# A nanobody against the helical surface of Caldivirga uL29

The surface this nanobody covers on large ribosomal subunit protein uL29 from Caldivirga is almost entirely helical. It runs from a stretch of charged residues and leucines near the N-terminus, across a glutamate-rich helix, to a hydrophobic patch later in the chain.

Target sequence: MSREDRLRLLSDLRSELIKLETQRGRGVVDNPGRMRYVKRLIARILTIEHDDELRELAGRINELRSKGLTYDKVSMQLGIKKSMVKRILKTVKAKAEGGSSKPAQ

Starting nanobody: EVQLVESGGGLVQTGDSLRLSCAASGSGGIPLSMAWFRQAPGKQRELVARVSVYGRKGYADFAKVRFTISRDTAKQTVYLQMSSLRPEDTAVYYCAVLAGFTLYWGQGTQVTVSS

This is the structural model for those sequences.
């Protein structure tokens, strides 16, 4: 599933959830299994998107660091706080399990 | 929470160009993916274009030739350059921003293309 397909699906699921919530508020026949499923699917897709984007961002951070940029310069160039730069690398390293990269001294 | 401020909509004629912008601010996390959607009266909201945090772009088929998405990461602002506008492009255009685990939506900006 492409990233465009995931965003399209998110938009469709958001529309369905709004519809289901409206029906529940009016006391019309309620489908709690469907509502729960839609909420869970939205959360799953958002997690996949977040993790994909975070891996891409970590790759960019690592590229800039390999060119010799300090964390301060990486922070300025990417427009994110230095503490967040470091946190992104930690998060992605932990998910990769067994990663060997170490903070520069 | 992320706040989204959209601008650049308006009334234009067929063949005109228009540039939309959307600035993301607030404390909802780093803006990651940014996108434009549109919704014409009586239709479902549809994706127009997206740009990843690293600048990778994707477009709906109808937008590939005539529209260009871009972002300024330092300003956390996403743009949609629309060219050769047609009456069927008439819609409310919505900015959408993924920050943290939430997809935030703007209030929308109206684009109206007259013949």
């Amino acid at each position: 599933m492409s990233r465009e397909d995931r965003l399209r699906l998110l938009s469709d699921l958001r529309s369905e959830l709004i519809k289901l919530e409206t029906q529940r508020g009016r006391g019309v026949v309620d489908n709690p299994g469907r509502m729960r499923y839609v909420k869970r699917l939205i959360a799953r897709i958002l997690t996949i998107e977040h993790d994909d984007e975070l891996r891409e961002l970590a790759g960019r951070i690592n590229e800039l660091r390999s060119k010799g940029l300090t964390y301060d310069k990486v922070s300025m160039q990417l427009g994110i706080k230095k503490s967040m730069v470091k946190r992104i690398l930690k998060t992605v390293k932990a998910k990769a399990e067994g990663g060997s990269s170490k903070p520069a001294q | 929470e992320v706040q989204l401020v959209e601008s650049g909509g308006g009334l234009v004629q067929t063949g005109d160009s228009l540039r939309l912008s959307c600035a993301a601010s607030g404390s909802g996390g780093i803006p990651l993916s940014m996108a434009w959607f549109r919704q014409a009266p009586g239709k479902q909201r549809e994706l127009v274009a997206r740009v990843s945090v690293y600048g990778r772009k994707g477009y709906a088929d109808f937008a590939k030739v005539r529209f260009t998405i871009s972002r300024d990461t330092a300003k956390q602002t996403v743009y949609l350059q629309m060219s050769s506008l047609r009456p069927e492009d008439t819609a409310v255009y919505y900015c959408a921003v993924l920050a943290g685990f939430t997809l935030y939506w703007g209030q929308g900006t109206q684009v109206t293309v007259s013949s």

All structures and binding changes described here are a computational model's predictions, not observations. Residues are numbered sequentially along each chain, without an antibody numbering scheme. Each trial makes one substitution in the binder and is compared with the best design so far, initially the starting nanobody.

## CDR3 and the target around H50

Trial 1 makes F101→R, and the predicted effect on binding is a large reduction. The binder's F101 in CDR3 rests against target T47 and H50, whereas the arginine variant has no reliable pose. A flexible, charged chain is probably a poor replacement for a flat hydrophobic ring here.

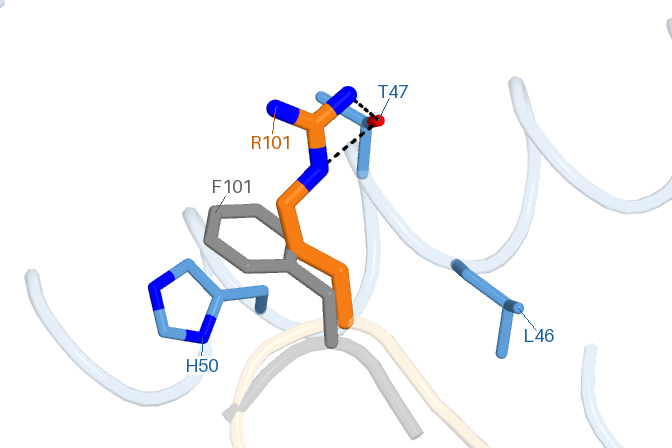
F101→R near target L46, T47 and H50, with the old side chain gray, the new one orange and target residues blue. Here and below, any dashes link polar atoms that lie close in one sampled model; the text goes by what most predictions agree on, which may be fewer bonds.

In trial 2, the G100→L variant is predicted to perform far worse than the best design so far. The binder's G100 only grazes target H50, and with leucine the complex cannot be modelled confidently. There may be no room for a side chain, or the loop may need glycine's backbone freedom.

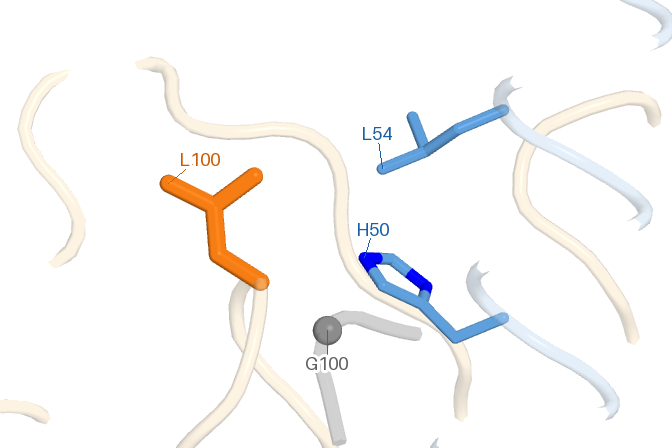
G100→L beside target H50 and L54.

Trial 3 introduces L98→I, and the computed verdict is roughly neutral for binding. Isoleucine keeps this CDR3 position against target E49 and adds L46. Elsewhere, binder S33 gains a hydrogen bond to target E53, while binder I30 loses target I80. The position seems to accept either hydrophobic shape, and leucine stays.

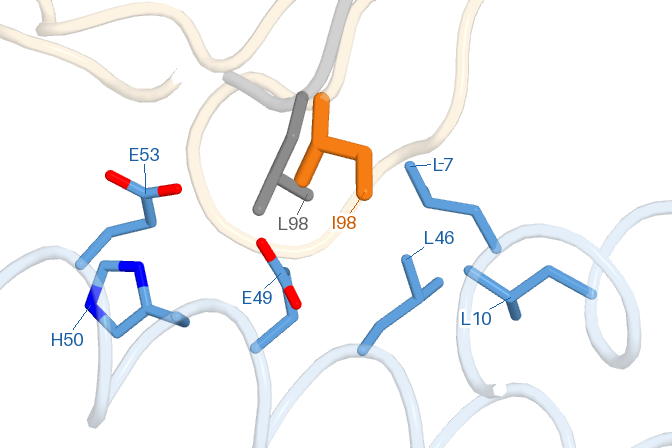
L98→I among target L7, L10, L46, E49, H50 and E53.

## The glutamate-rich helix and the N-terminal leucines

With V53→I in trial 4, predicted affinity comes out behind the best design so far. The binder's V53 in CDR2 hydrogen-bonds through its backbone to target E53 and nestles against E53, E56 and L57. Isoleucine gives no dependable pose, suggesting that even one extra carbon crowds the site.

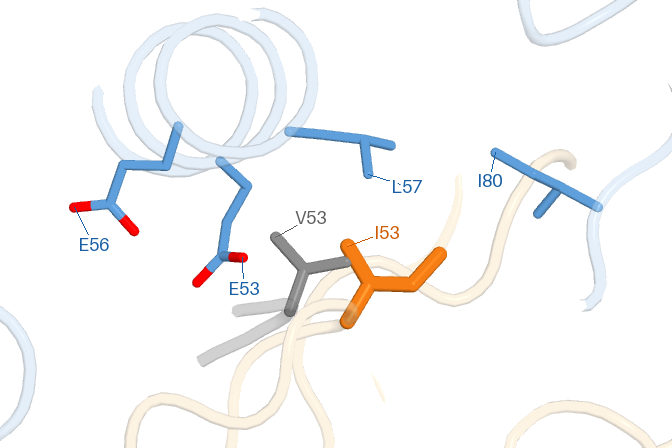
V53→I with target E53, E56, L57 and I80.

For the binder carrying S33→Y in trial 5, modelled association is about level with the best design so far. Tyrosine keeps this CDR1 position against target E53 and adds a hydrogen bond to E49, but the pose shifts. Among other changes, binder I30 and L32 pick up target L54, while I30 loses target I80 and binder R50 no longer packs against target E4. The gains and losses appear to cancel, and serine stays.

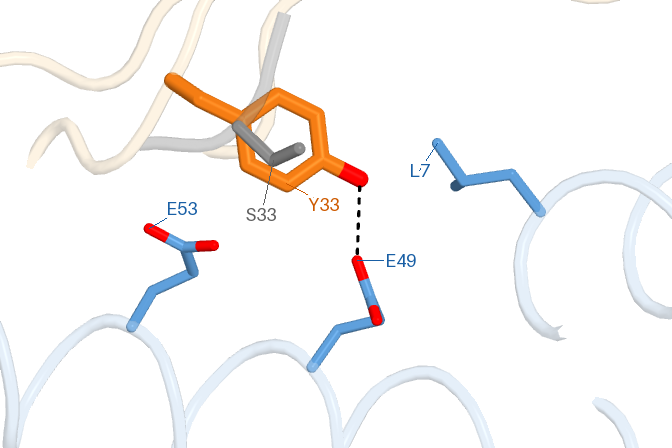
S33→Y near target L7, E49 and E53.

The L103→P variant of trial 6 behaves in the model as a severely compromised binder. The binder's L103 in CDR3 makes a hydrophobic contact with target L10, and the proline variant cannot be placed with confidence. Proline has less reach and restricts the backbone, and either could be responsible.

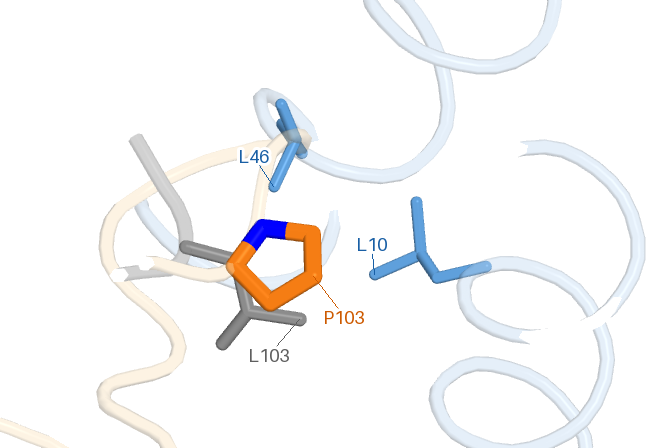
L103→P laid onto the earlier design's pose, with target L10 and L46.

Trial 7 makes A35→L, whose predicted effect is a reduction in binding. Alanine at this CDR1 position hardly reaches target L7, while leucine packs against it. However, binder F37 loses its own contact with L7, and binder I30 loses target I80. Despite new hydrogen bonds elsewhere, the larger side chain seems to displace useful packing.

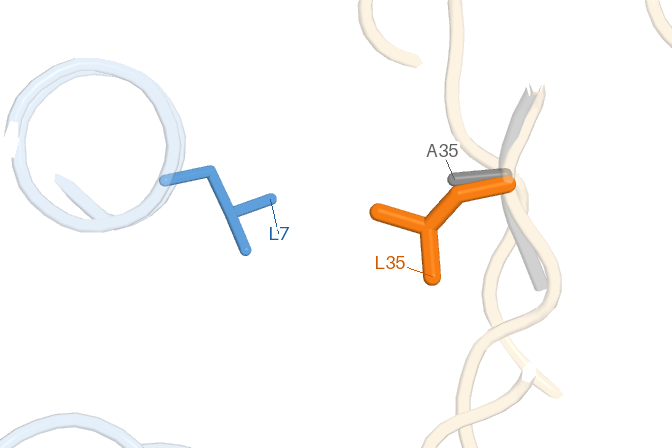
A35→L beside target L7, with the old binder laid onto the new pose.

## The charged region around target R3 and E4

In trial 8, R56→F is predicted to perform much worse than the best design so far. The binder's R56 in CDR2 sits near the like-charged target R3, yet removing that charge leaves no reliable pose. The contacts do not explain this, though a positive charge may suit the acidic target residues nearby.

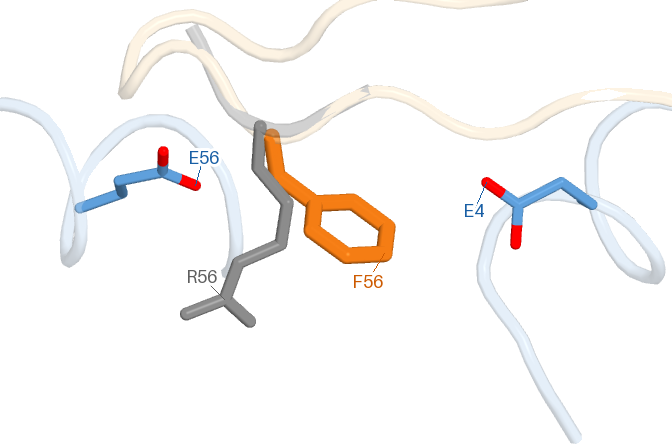
R56→F laid onto the earlier design's pose, with target E4 and E56.

Trial 9 introduces R50→Y, which is computed to be strongly destabilizing for binding. The binder's R50 in CDR2 forms salt bridges with target E4, E49 and E53 and lies against R3, E4 and L7. Tyrosine yields no confident complex, probably because a neutral ring cannot balance the clustered carboxylates.

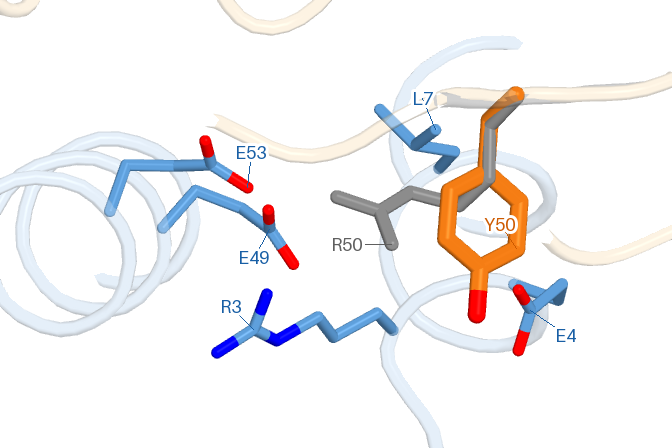
R50→Y laid onto the earlier design's pose, among target R3, E4, L7, E49 and E53.

With R50→E in trial 10, predicted affinity falls far behind, again without a trustworthy pose. Glutamate could in principle pair with target R3, but it brings negative charge to where arginine bridges the target's glutamates. Both substitutions at this position suggest that those salt bridges outweigh any repulsion from R3.

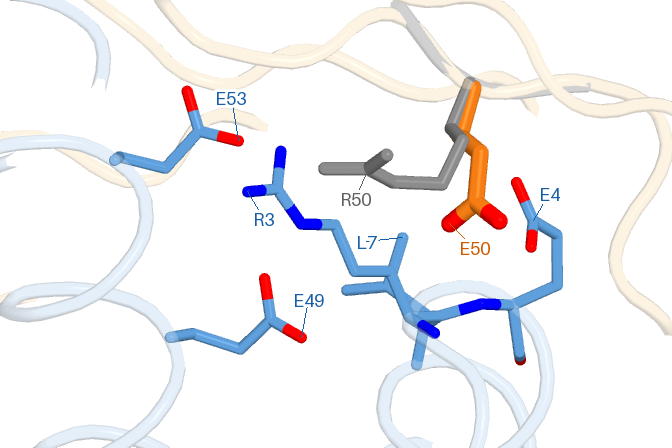
R50→E laid onto the earlier design's pose, among target R3, E4, L7, E49 and E53.

## The target helix from T47 to L57

For the binder carrying F101→H in trial 11, modelled association is heavily disfavored. Histidine offers a ring in place of the one resting on target T47 and H50, but no dependable pose emerges. Taken with the arginine result, this suggests a need for phenylalanine's broad nonpolar face.

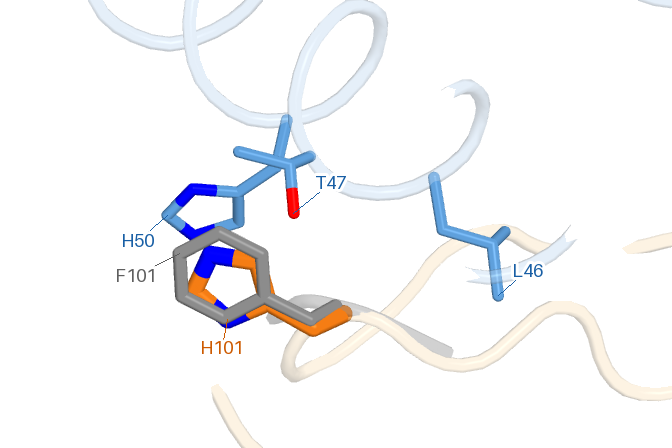
F101→H near target L46, T47 and H50.

The V53→L variant of trial 12 is predicted to be a much poorer binder. Valine's fit against target E53, E56 and L57 gives way to an uncertain pose. Leucine and isoleucine are both hydrophobic and both larger than valine, so space is the likely constraint.

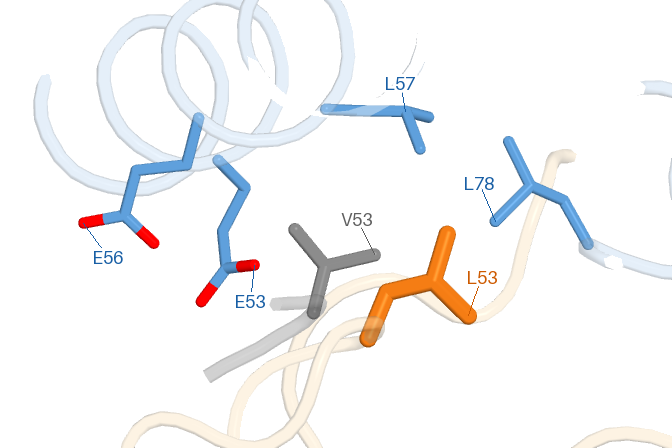
V53→L with target E53, E56, L57 and L78.

Trial 13 makes L32→K, and the computed effect is a large loss of binding. The binder's L32 in CDR1 lies against target H50 and E53, and the lysine variant cannot be positioned reliably. Although a glutamate is close, this site appears to favor nonpolar packing over a possible charge pair.

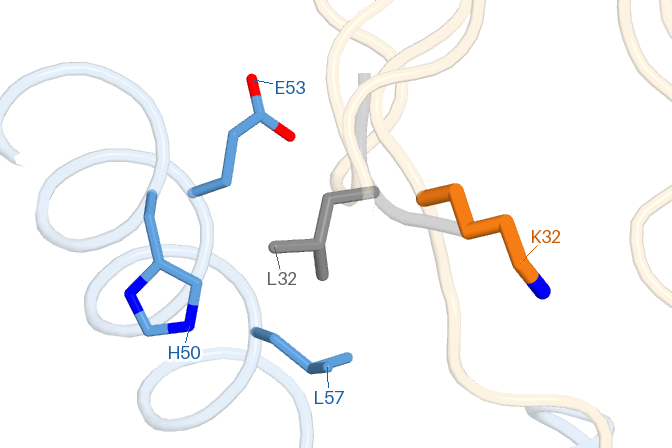
L32→K laid onto the earlier design's pose, with target H50, E53 and L57.

## CDR2 beside target E56

In trial 14, S52→K is predicted to perform far worse than the best design so far. The binder's S52 hydrogen-bonds to target E56, while lysine gives no confident pose. Its charge should complement the glutamate, so its length is the more likely problem.

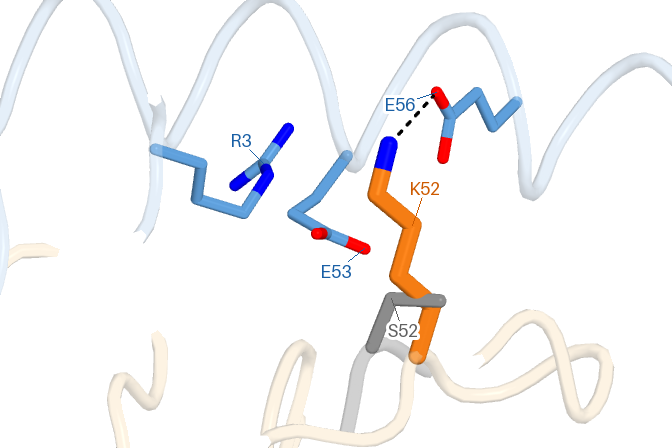
S52→K near target R3, E53 and E56.

Trial 15 introduces Y54→A, and the computed verdict is stabilizing for binding. The binder's Y54 packs against target E56 and R60, hydrogen-bonds to E63, and makes a backbone hydrogen bond to E56. Alanine retains only the packing on E56. These lost contacts do not explain the gain, though a smaller residue may let the loop settle more easily. Y54→A is carried forward into the new best design so far.

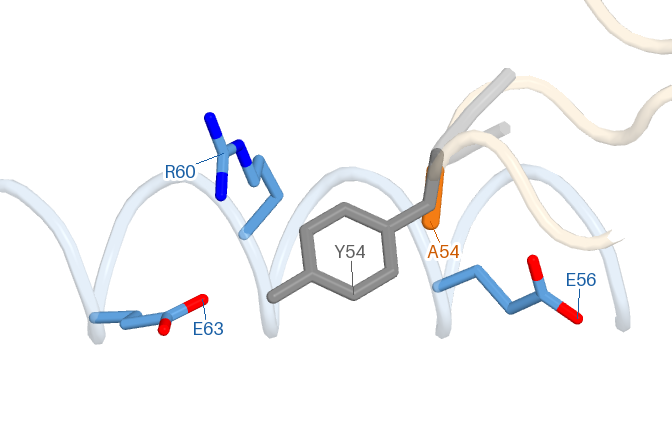
Y54→A beside target E56, R60 and E63.

With S52→G added in trial 16, predicted affinity comes out ahead of the design carrying Y54→A alone. Serine's hydrogen bond to target E56 disappears, glycine only brushes E53, and binder V53 also loses its contact with E56. Again the contacts do not account for the gain, but together with the lysine result it suggests tight space or a need for backbone flexibility. S52→G is kept.

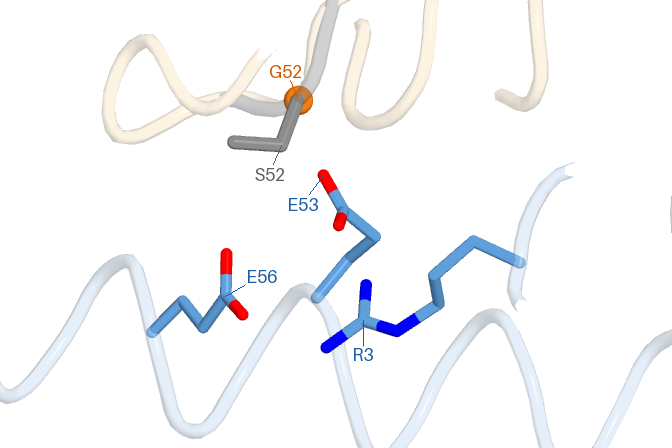
S52→G near target R3, E53 and E56.

## The whole interface

The best design overall carries S52→G + Y54→A. It is predicted to bind far better than the starting nanobody, and its interface is modelled with confidence.

Final sequence: EVQLVESGGGLVQTGDSLRLSCAASGSGGIPLSMAWFRQAPGKQRELVARVGVAGRKGYADFAKVRFTISRDTAKQTVYLQMSSLRPEDTAVYYCAVLAGFTLYWGQGTQVTVSS

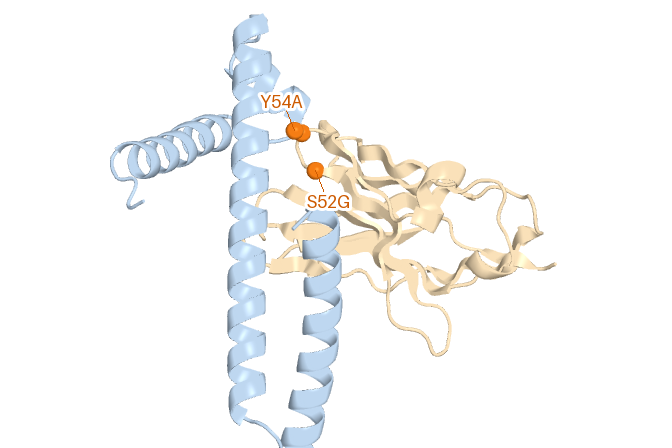
The final complex, with the target pale blue, the binder pale orange and the side chains changed from the start as orange spheres.

The predictions favor an arginine at binder position 50, which in the final model pairs with target E4 and E53. They also favor keeping binder R56, which now forms a salt bridge with target E56, even though both arginines sit near target R3.

Around these charges, the target appears to want fitted nonpolar side chains from the binder: L32 on H50 and E53, V53 on E53 and L57, F101 on T47 and H50, and L103 on L10. Binder position 98 accepts leucine or isoleucine. Binder I30 covers target I80, M84 and I88, and framework residues F37, L47, T73 and W105 extend the interface, but none of these is tested by substitution.

Elsewhere the predictions favor small binder residues: glycine at 52 and 100, and alanine at 35 and 54. They argue against added bulk at 35, 52, 53 and 100, polar replacements at 32 and 101, and proline at 103. On this surface, neither a new contact nor a lysine placed beside a glutamate is enough to ensure better predicted binding.